# Supplementary Note: Mutations at the Interface Between a Designed Minibinder and a Phage Head-Tail Adapter Protein

## The target and its site

The target was a phage head-tail adapter protein from *Dielma fastidiosa*, possibly one domain of a longer chain. Proteins of this family help join the head of a phage to its tail. The structures and binding outcomes described here were all computed by a structure prediction model, not measured.

Target sequence: METTIQLFNEVSLSYDADGNANIADSRTVFAEVCSIGSNEFYKAAVNGLKASKMFRVFFADYHNENMVLFNHEVQAVYRTYYDEKSDKYELYCNEV

The binder was a 92-residue minibinder with three helices in its interface.

Starting binder sequence: NEDEDEDEAERSGYLSAFITIILIKMNNPKVDKEEVIEAAKKDFKDPRSNPKGPGYQPRERLREMLERRRDVVEARGNKTGVEIVDSLLDSV

Here is the predicted structure of the unmutated complex.
């Protein structure tokens, strides 16, 4: 599924009194949204993480951000992989 | 570019993300902060109950990563974050 996501670093994230996330500085980029396979989910789970989604973004759009906003949900990037064939980064994310 | 280097990068990323998530949750006023800290300490205190969990690292490695994060958090002036990292270090 193709969509847009916001890329940001955790220093841009704050919460208001109601628990709503505010992001001071982010970049909106195109992304493919992918499901997490069972092997990746298990590997993340034994490391205390709950893998949610993987996002594929163009190489030129990724500047090593460690946070993603997708569908109003804050995600933390816990692993990346550069796919040379497609010139895209795969961003493996954990729900926050 | 060996399998060993890729495995080390993955382990570092998992632990770094785990620490980041804890720090983010602790800033959310809707989160039960004591519950988050106690769950994290459980993961660090008894690595035998989860041999591949975030606390299942050489103790020196885990301490080193927490101390580096402490330095970053302190430099940003986040006193609450420093206290959180110190609490996690006590369980190592």

The site on the target combined several surfaces. A helix contributed Lys43, Ala45, Val46 and Asn47, and led into a loop with Gly48 and Leu49. Strands supplied a largely nonpolar patch around Leu13, Tyr15, Met67, Ala76 and Tyr78, along with the more polar Arg79, Thr80 and Asn94. Glu10, Val11, Ala17, Asp18 and Val96 lay in loops. Binder helix 1 ran across much of this surface, while helix 2, helix 3 and the loops touched its edges. Each mutant below was compared with the baseline, meaning the best design so far.

## Binder helix 1 and the edges of the interface

The first mutant combined Ile24 to His, Pro29 to Arg and Arg76 to Lys. Its modelled interface deteriorated greatly, and the baseline stayed as it was. In the baseline, binder Ile24 lay against target Tyr15, Met67 and Val96, Pro29 touched Tyr15, Ala17 and Gly19, and Arg76 formed a salt bridge with Glu10 while covering Val11. The mutant gave no reliable placement of the two chains, so its new contacts cannot be read. A polar histidine probably suited the nonpolar surface at position 24 less well, but the three mutations were not separated.

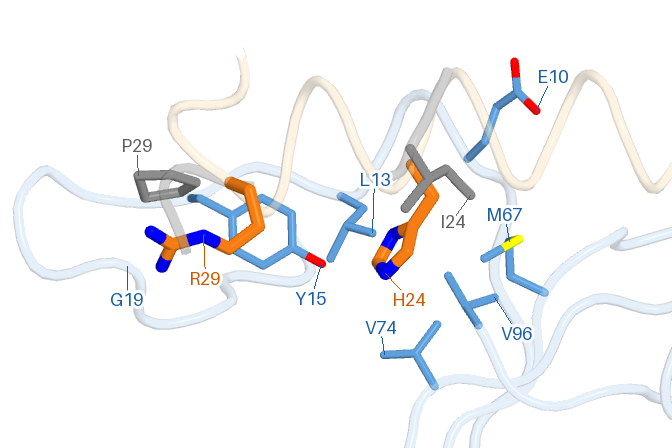
Close-up of Ile24 to His and Pro29 to Arg on the binder, with the old side chains in gray, the new ones in orange and target residues including Tyr15, Gly19, Met67 and Val96 in blue. Here and below, any dashes link polar atoms that lie close in one sampled model; only those that persist from model to model count as bonds in the text.

The next mutant carried Glu10 to Pro and Tyr14 to Thr, and it scored far below the baseline, which was kept. Binder Glu10 had formed a salt bridge with target Lys43, and Tyr14 had spread over Lys43, Ala44, Asn47, Leu49 and Tyr78. Again the prediction offered no trustworthy pose. Proline cannot carry the negative charge that faced Lys43, which may have contributed, although the change at Tyr14 could have mattered as much.

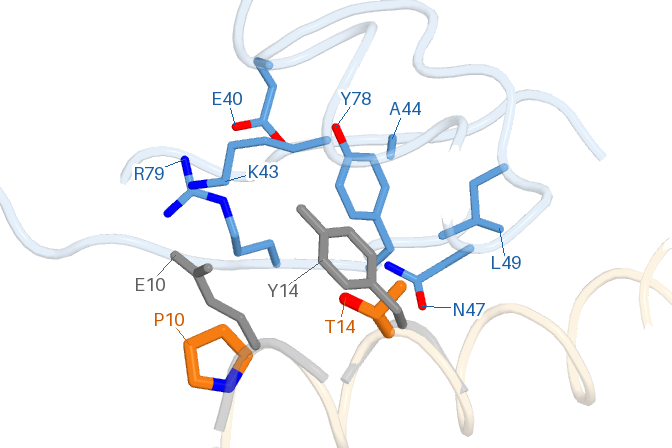
Close-up of Tyr14 to Thr and Glu10 to Pro on the binder, with target residues including Lys43, Asn47, Leu49 and Tyr78.

Tyr14 to Ser was then paired with Pro54 to Ala. This mutant came out behind in the prediction, by a plain margin, and was not carried forward. Ser14 kept only Asn47 out of the five target residues that Tyr14 had covered. At position 54, a marginal contact with target Val46 and Asn47 disappeared, and the distant Arg76 lost both its salt bridge with Glu10 and its contact with Val11. Serine is much smaller than tyrosine, which likely explains the shrunken contact at position 14, if not the whole result.

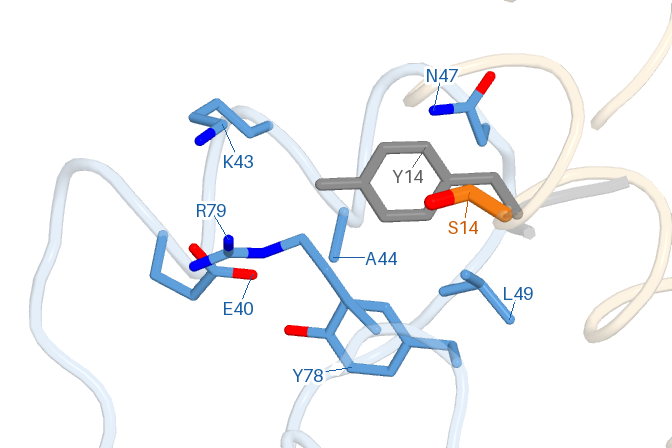
Close-up of Tyr14 to Ser on the binder, with target residues including Lys43, Ala44, Asn47, Leu49 and Tyr78.

## Position 18 and the start of helix 2

One mutation, Phe18 to Leu, made up the next mutant. It was predicted to boost binding, and became the new baseline. Phe18 had rested on target Gly48 and Leu49, and Leu18 met the same two residues; the only listed loss was Tyr14's contact with Ala44. The contacts therefore do not explain the gain, though the smaller, still nonpolar leucine may simply have fitted better there.

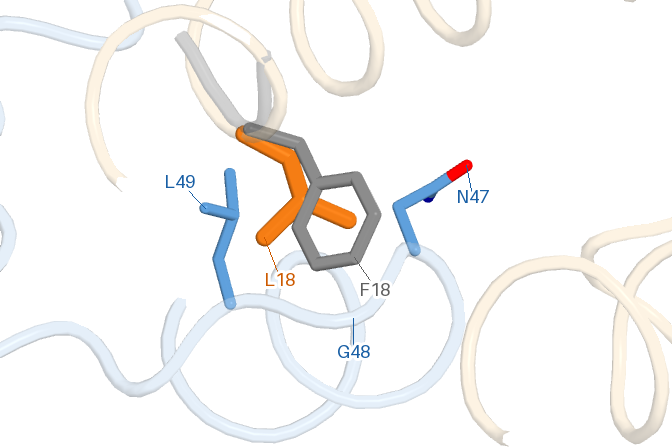
Close-up of Phe18 to Leu on the binder, with target residues Asn47, Gly48 and Leu49.

Three mutations followed together: Gly13 to Lys in helix 1, and Asp46 to Met and Pro47 to Ala in helix 2. The mutant came out ahead in the prediction and replaced the baseline. Gly13 had only grazed target Tyr78, whereas Lys13 formed a hydrogen bond to Thr80. Met46 made slight contact with Ala45, Val46 and Gly48 where Asp46 had made none, and Ala47 settled against Asn47. Binder Glu10 exchanged its salt bridge with Lys43 for hydrogen bonds to Thr80, and Thr20 gained a contact with target Glu10. Tyr14 lost Lys43, and Pro29 lost Tyr15. A long polar side chain at position 13 plausibly helped by reaching Thr80, but the gain belongs to the set.

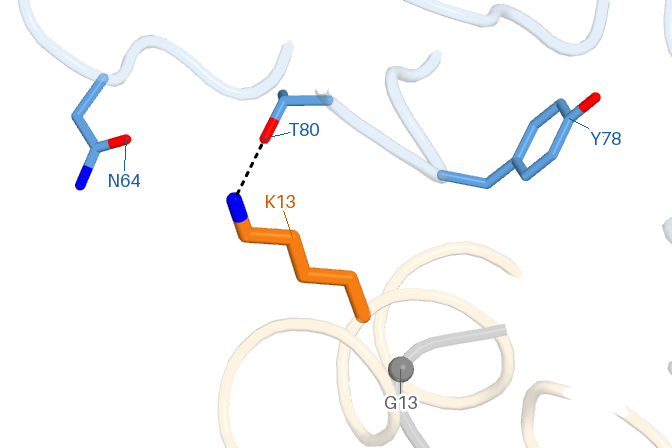
Close-up of Gly13 to Lys on the binder, with target residues Asn64, Tyr78 and Thr80.

## The Ile21 and Ile24 face of helix 1

Ile21 to Val was tested alone, and it was predicted to diminish binding, so the baseline stood. Ile21 had touched target Ala76, Asn94 and Val96, but Val21 held only Val96. Binder Glu10 also lost its hydrogen bonds to Thr80, and Ala47 its contact with Asn47, while Tyr14 regained Ala44 and Met46 pressed more firmly on Val46. Valine is one carbon shorter, which probably accounts for the reduced local contact.

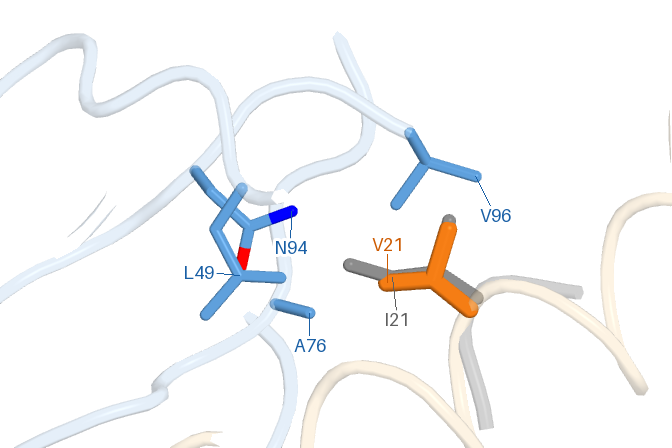
Close-up of Ile21 to Val on the binder, with target residues Leu49, Ala76, Asn94 and Val96.

Next came Ile21 to Lys, Ile24 to Trp and Pro29 to Gln in a single mutant. The complex was predicted to be strongly destabilized, and the baseline was retained. Before the change, Ile21 met Ala76, Asn94 and Val96, Ile24 met Leu13, Tyr15, Met67 and Val96, and Pro29 met Ala17 and Gly19. No dependable pose emerged to show what replaced them. A charged lysine in place of Ile21 was likely unfavorable beside Ala76 and Val96, but its share cannot be isolated.

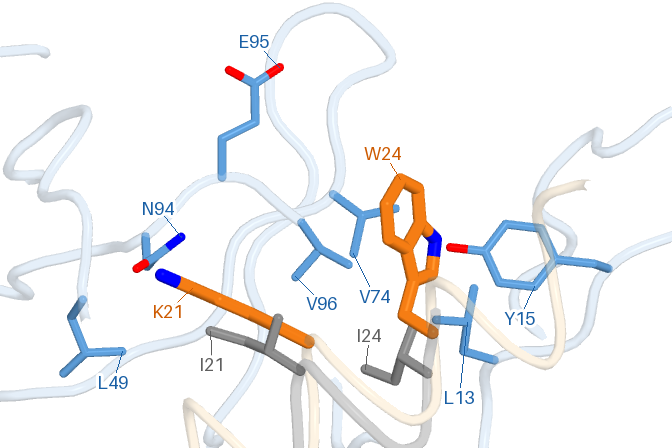
Close-up of Ile24 to Trp and Ile21 to Lys, with the mutant laid onto the earlier design's pose and target residues including Leu13, Tyr15, Asn94 and Val96.

Ile24 to Tyr and Asn28 to Pro were then combined, and the mutant scored far below the baseline, which did not change. Ile24 had its four largely nonpolar neighbors, Leu13, Tyr15, Met67 and Val96, and Asn28 lay against Tyr15. The model could not place the mutant with confidence. The bulkier, more polar tyrosine may have been a poor match for the surface under Ile24, though Pro28 could equally have been at fault.

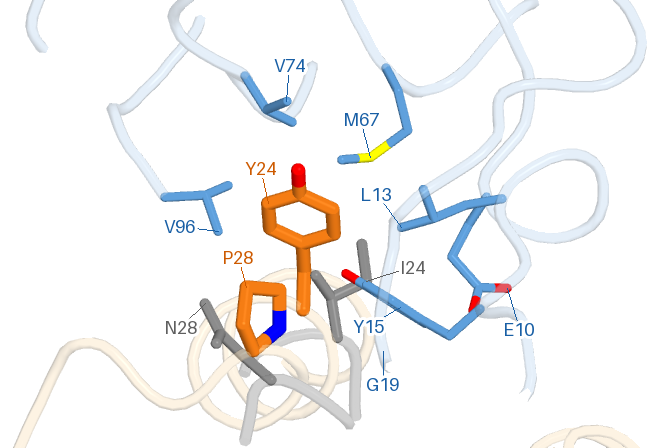
Close-up of Ile24 to Tyr and Asn28 to Pro on the binder, with target residues including Leu13, Tyr15, Met67 and Val96.

## Contacts spread across the three helices

The following mutant joined Leu18 to Ala, Pro54 to Asn and Arg76 to His. Its modelled interface deteriorated sharply, leaving the baseline in place. Ala18 still touched target Leu49, but Asn54 traded Pro54's contact with Lys43 for faint ones with Tyr42 and Val46, and His76 lost both Glu10 and Val11. The hydrogen bonds from binder Glu10 and Lys13 to Thr80 also vanished. In partial exchange, Glu10 regained its salt bridge with Lys43, and Tyr14 gained a hydrogen bond to Glu40 and a contact with Lys43. Histidine is shorter than arginine and less reliably charged, which may explain the lost salt bridge.

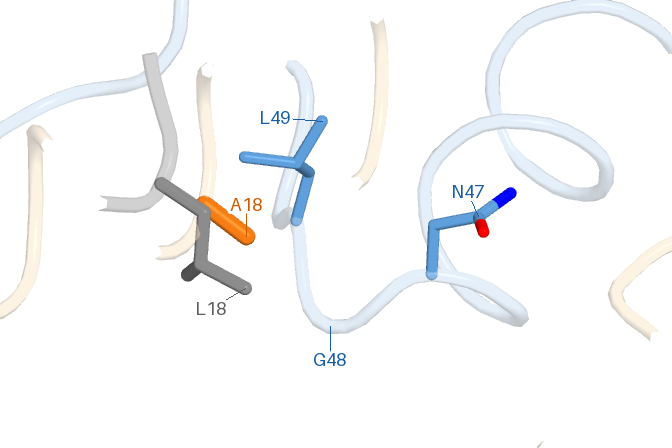
Close-up of Leu18 to Ala on the binder, with target residues Asn47, Gly48 and Leu49.

Asn27 to Tyr, Ala47 to Ser and Arg76 to Asn came next, and together they were predicted to weaken the complex, by a plain margin. The baseline was kept. Tyr27 did improve on Asn27's faint touch, lying against target Tyr15, where Pro29 also regained contact. Ser47, however, lost Asn47, and Asn76 kept only a trace of Val11 and no salt bridge with Glu10. Binder Glu10 returned to Lys43, and the hydrogen bonds to Thr80 were lost. Asparagine carries no charge, so it could not replace arginine's salt bridge, a likely but unproven part of the decline.

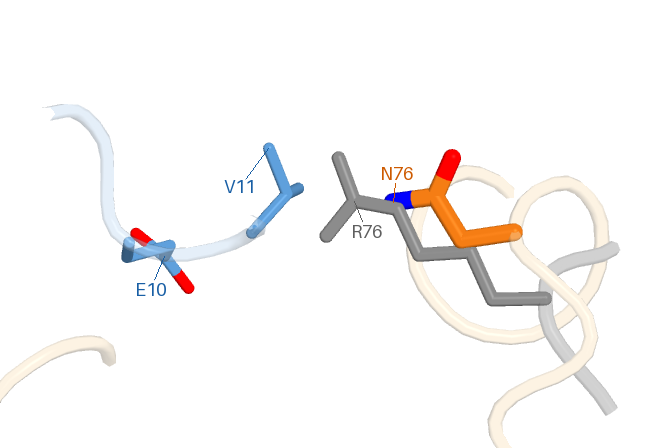
Close-up of Arg76 to Asn on the binder, with target residues Glu10 and Val11.

## Helix 1 and the loop that follows it

Leu15 to Ser was paired with Lys30 to Pro. The mutant fell far behind in the prediction and was dropped. Leu15 had made only a slight contact with target Asn47, while Lys30 had lain against Asp18. With no confident placement of the mutant, the new contacts remain unknown. Proline removed a positive charge near the negative Asp18, which may have hurt, but the cause could also lie at position 15.

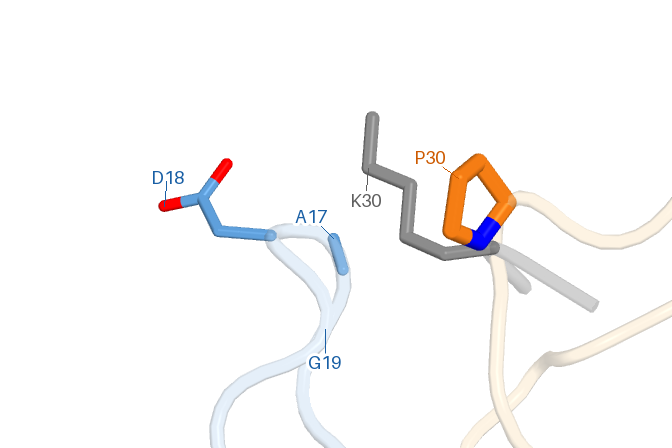
Close-up of Lys30 to Pro on the binder, with target residues Ala17, Asp18 and Gly19.

Glu10 to Leu, made alone, scored level with the baseline, which was therefore retained. Glu10's hydrogen bonds to Thr80 gave way to contact between Leu10 and target Arg79. Lys13 lost its hydrogen bond to Thr80, and Asp43 and Ala47 lost Gly48 and Asn47, while Pro29 regained Tyr15. Leucine cannot form side-chain hydrogen bonds, but its nonpolar contact may have offset part of that loss.

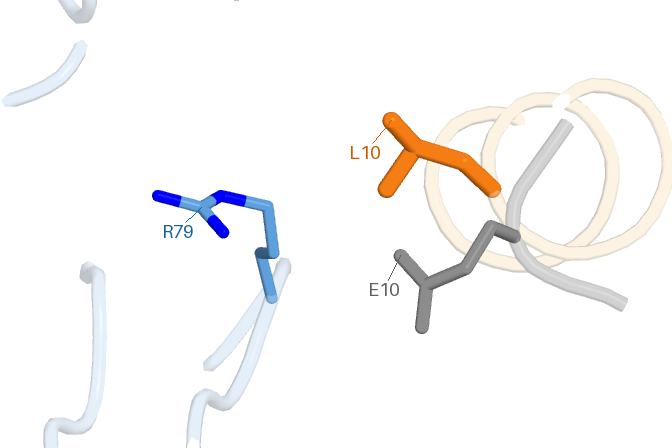
Close-up of Glu10 to Leu, with the old binder laid onto the new pose and target residue Arg79.

Ile21 to Met and Lys30 to Leu were introduced together, and the mutant was predicted to bind much less well, so it was not carried forward. Met21 held only Val96, losing Ala76 and Asn94. Leu30 still met Asp18 and added Gly19. Binder Glu10 moved back to Lys43, and the hydrogen bonds to Thr80 were lost, while Tyr14 gained Ala44 and Pro29 gained Tyr15. Methionine is as nonpolar as isoleucine but differs in shape, which perhaps explains the narrower contact at position 21.

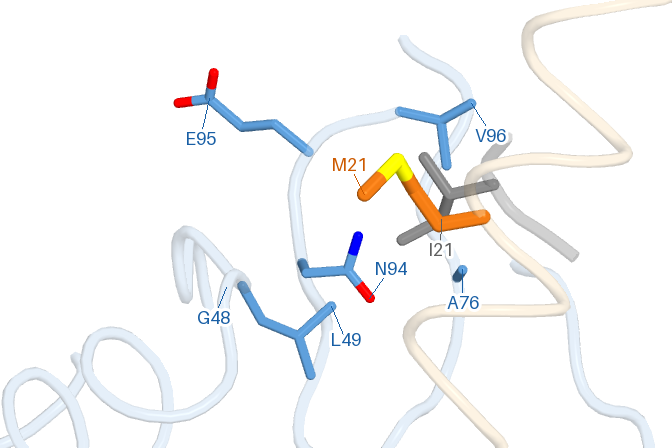
Close-up of Ile21 to Met on the binder, with target residues including Leu49, Ala76, Asn94 and Val96.

Leu15 to Val and Asn28 to Arg formed another pair. This mutant was predicted to stabilize the complex and became the baseline. Val15 gave up Leu15's faint contact with Asn47. Asn28 had only lain against target Tyr15, whereas Arg28 hydrogen-bonded to Tyr15 and to the backbone of Val96 while also resting on both residues. Lys30 lost its contact with Asp18. Arginine's longer side chain, rich in hydrogen-bonding groups, probably contributed, although Val15 was not tested separately.

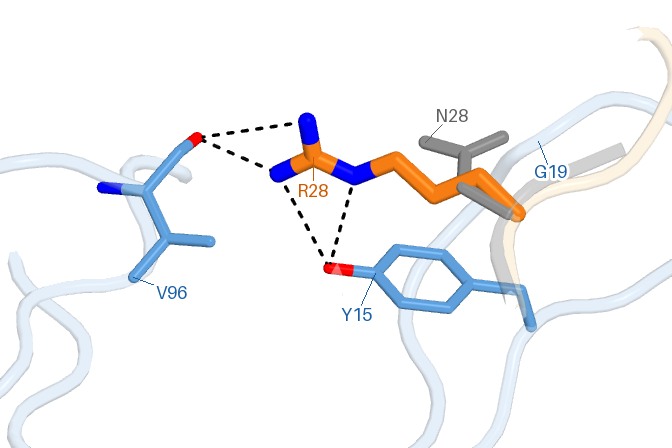
Close-up of Asn28 to Arg on the binder, with target residues Tyr15, Gly19 and Val96.

## Asp43 in helix 2 and Tyr14 in helix 1

Asp43 to Ser was a lone mutation, and it was predicted to diminish binding greatly; the baseline stood. Both Asp43 and Ser43 lay against target Gly48, and no other contact was listed as changed. The contacts therefore leave the size of the drop unexplained. Serine does lack aspartate's negative charge, but nothing shows that this was the cause.

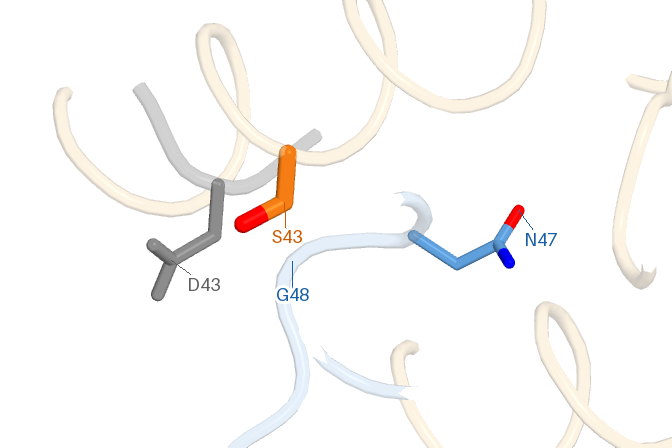
Close-up of Asp43 to Ser on the binder, with target residues Asn47 and Gly48.

Tyr14 to Gln was also made alone. It came out plainly behind in the prediction, and was not adopted. Gln14 gained a hydrogen bond to target Asn47 and kept contact with Asn47, Leu49 and Tyr78, but lost Arg79. Binder Glu10 shifted from Thr80 to Arg79, and Lys13 also lost Thr80. Small gains appeared between Leu18 and Gly48 and between Pro54 and Val46. Glutamine lacks tyrosine's aromatic ring, a loss that the new hydrogen bond apparently did not repay.

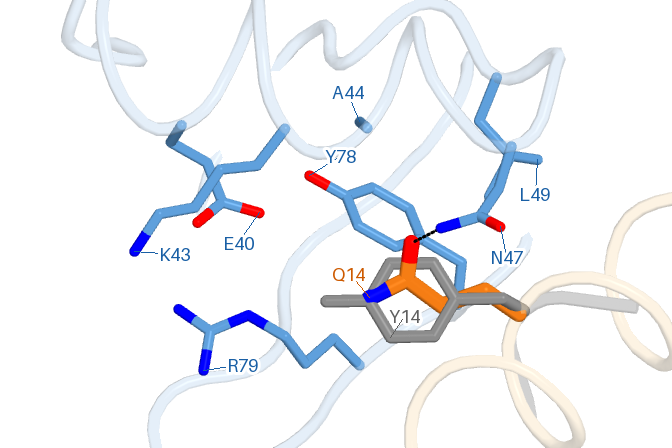
Close-up of Tyr14 to Gln on the binder, with target residues including Lys43, Asn47, Leu49, Tyr78 and Arg79.

A triple mutant brought together Glu10 to Gln, Tyr14 to Gln and Asp43 to Ser. It scored far below the baseline, which was left unchanged. Gln10 touched Arg79 instead of bonding to Thr80, Gln14 again hydrogen-bonded to Asn47 but lost Arg79, and Ser43 barely reached Gly48. Lys13 lost Thr80, while Ala47 and Pro54 both lost Asn47. The result is in keeping with the declines predicted for the changes at positions 14 and 43 alone, whereas the part played by Gln10 is unclear.

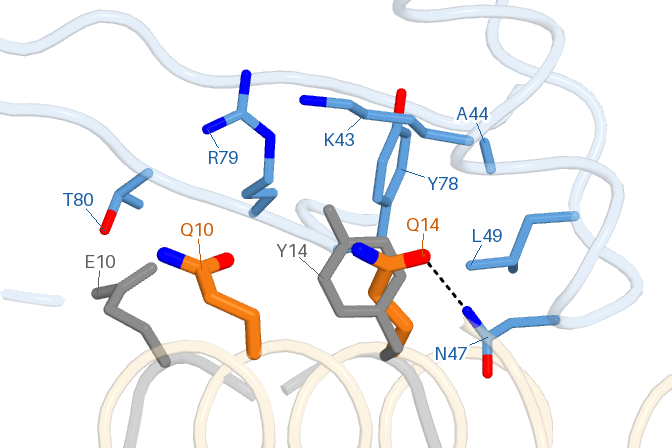
Close-up of Tyr14 to Gln and Glu10 to Gln on the binder, with target residues including Asn47, Tyr78, Arg79 and Thr80.

## The final design

The best design overall was the mutant with Val15 and Arg28, which also carried Leu18, Lys13, Met46 and Ala47 from earlier steps. It was predicted to bind far better than the starting design.

Final binder sequence: NEDEDEDEAERSKYVSALITIILIKMNRPKVDKEEVIEAAKKDFKMARSNPKGPGYQPRERLREMLERRRDVVEARGNKTGVEIVDSLLDSV

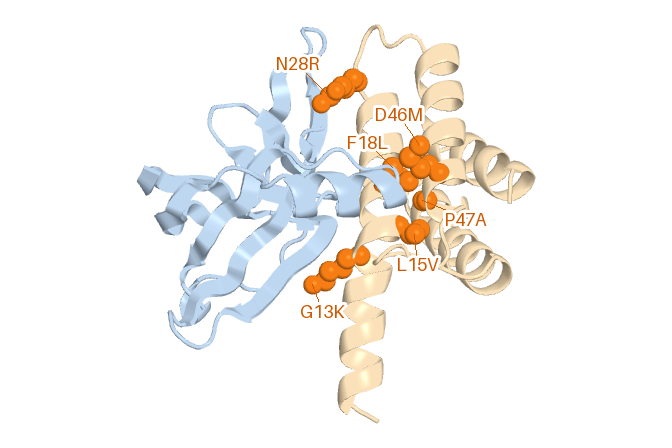
The whole final complex, with the target in pale blue, the binder in pale orange and the side chains that differ from the start as orange spheres.

## What this target wants from a binder

The predictions favor a helix that lays nonpolar side chains across the target's strands, with polar groups at its edges. Position 14 calls for tyrosine: glutamine alone was predicted to be worse, and mutants with serine or threonine also fell behind. Position 21 favors isoleucine, since even valine cost contacts and predicted binding. Position 24, facing Leu13, Tyr15, Met67 and Val96, appears to want isoleucine too, but histidine, tryptophan and tyrosine were tried only alongside other mutations. At position 18, leucine was favored over phenylalanine; alanine appeared only in a mutant that failed for possibly other reasons.

Around this core, arginine at position 28 and lysine at position 13 offer hydrogen bonds to the target's edge, though each arrived with other changes. Position 10 is more tolerant, as glutamate and leucine scored alike. Aspartate at position 43 is worth keeping, even though its contacts do not say why. Arginine at position 76 pairs with target Glu10, and every mutant that replaced it was predicted to be worse, always with other mutations present. The predictions advise against shortening or adding polarity to the nonpolar face, and suggest caution with proline at positions 10, 28 and 30, where its effect was never isolated.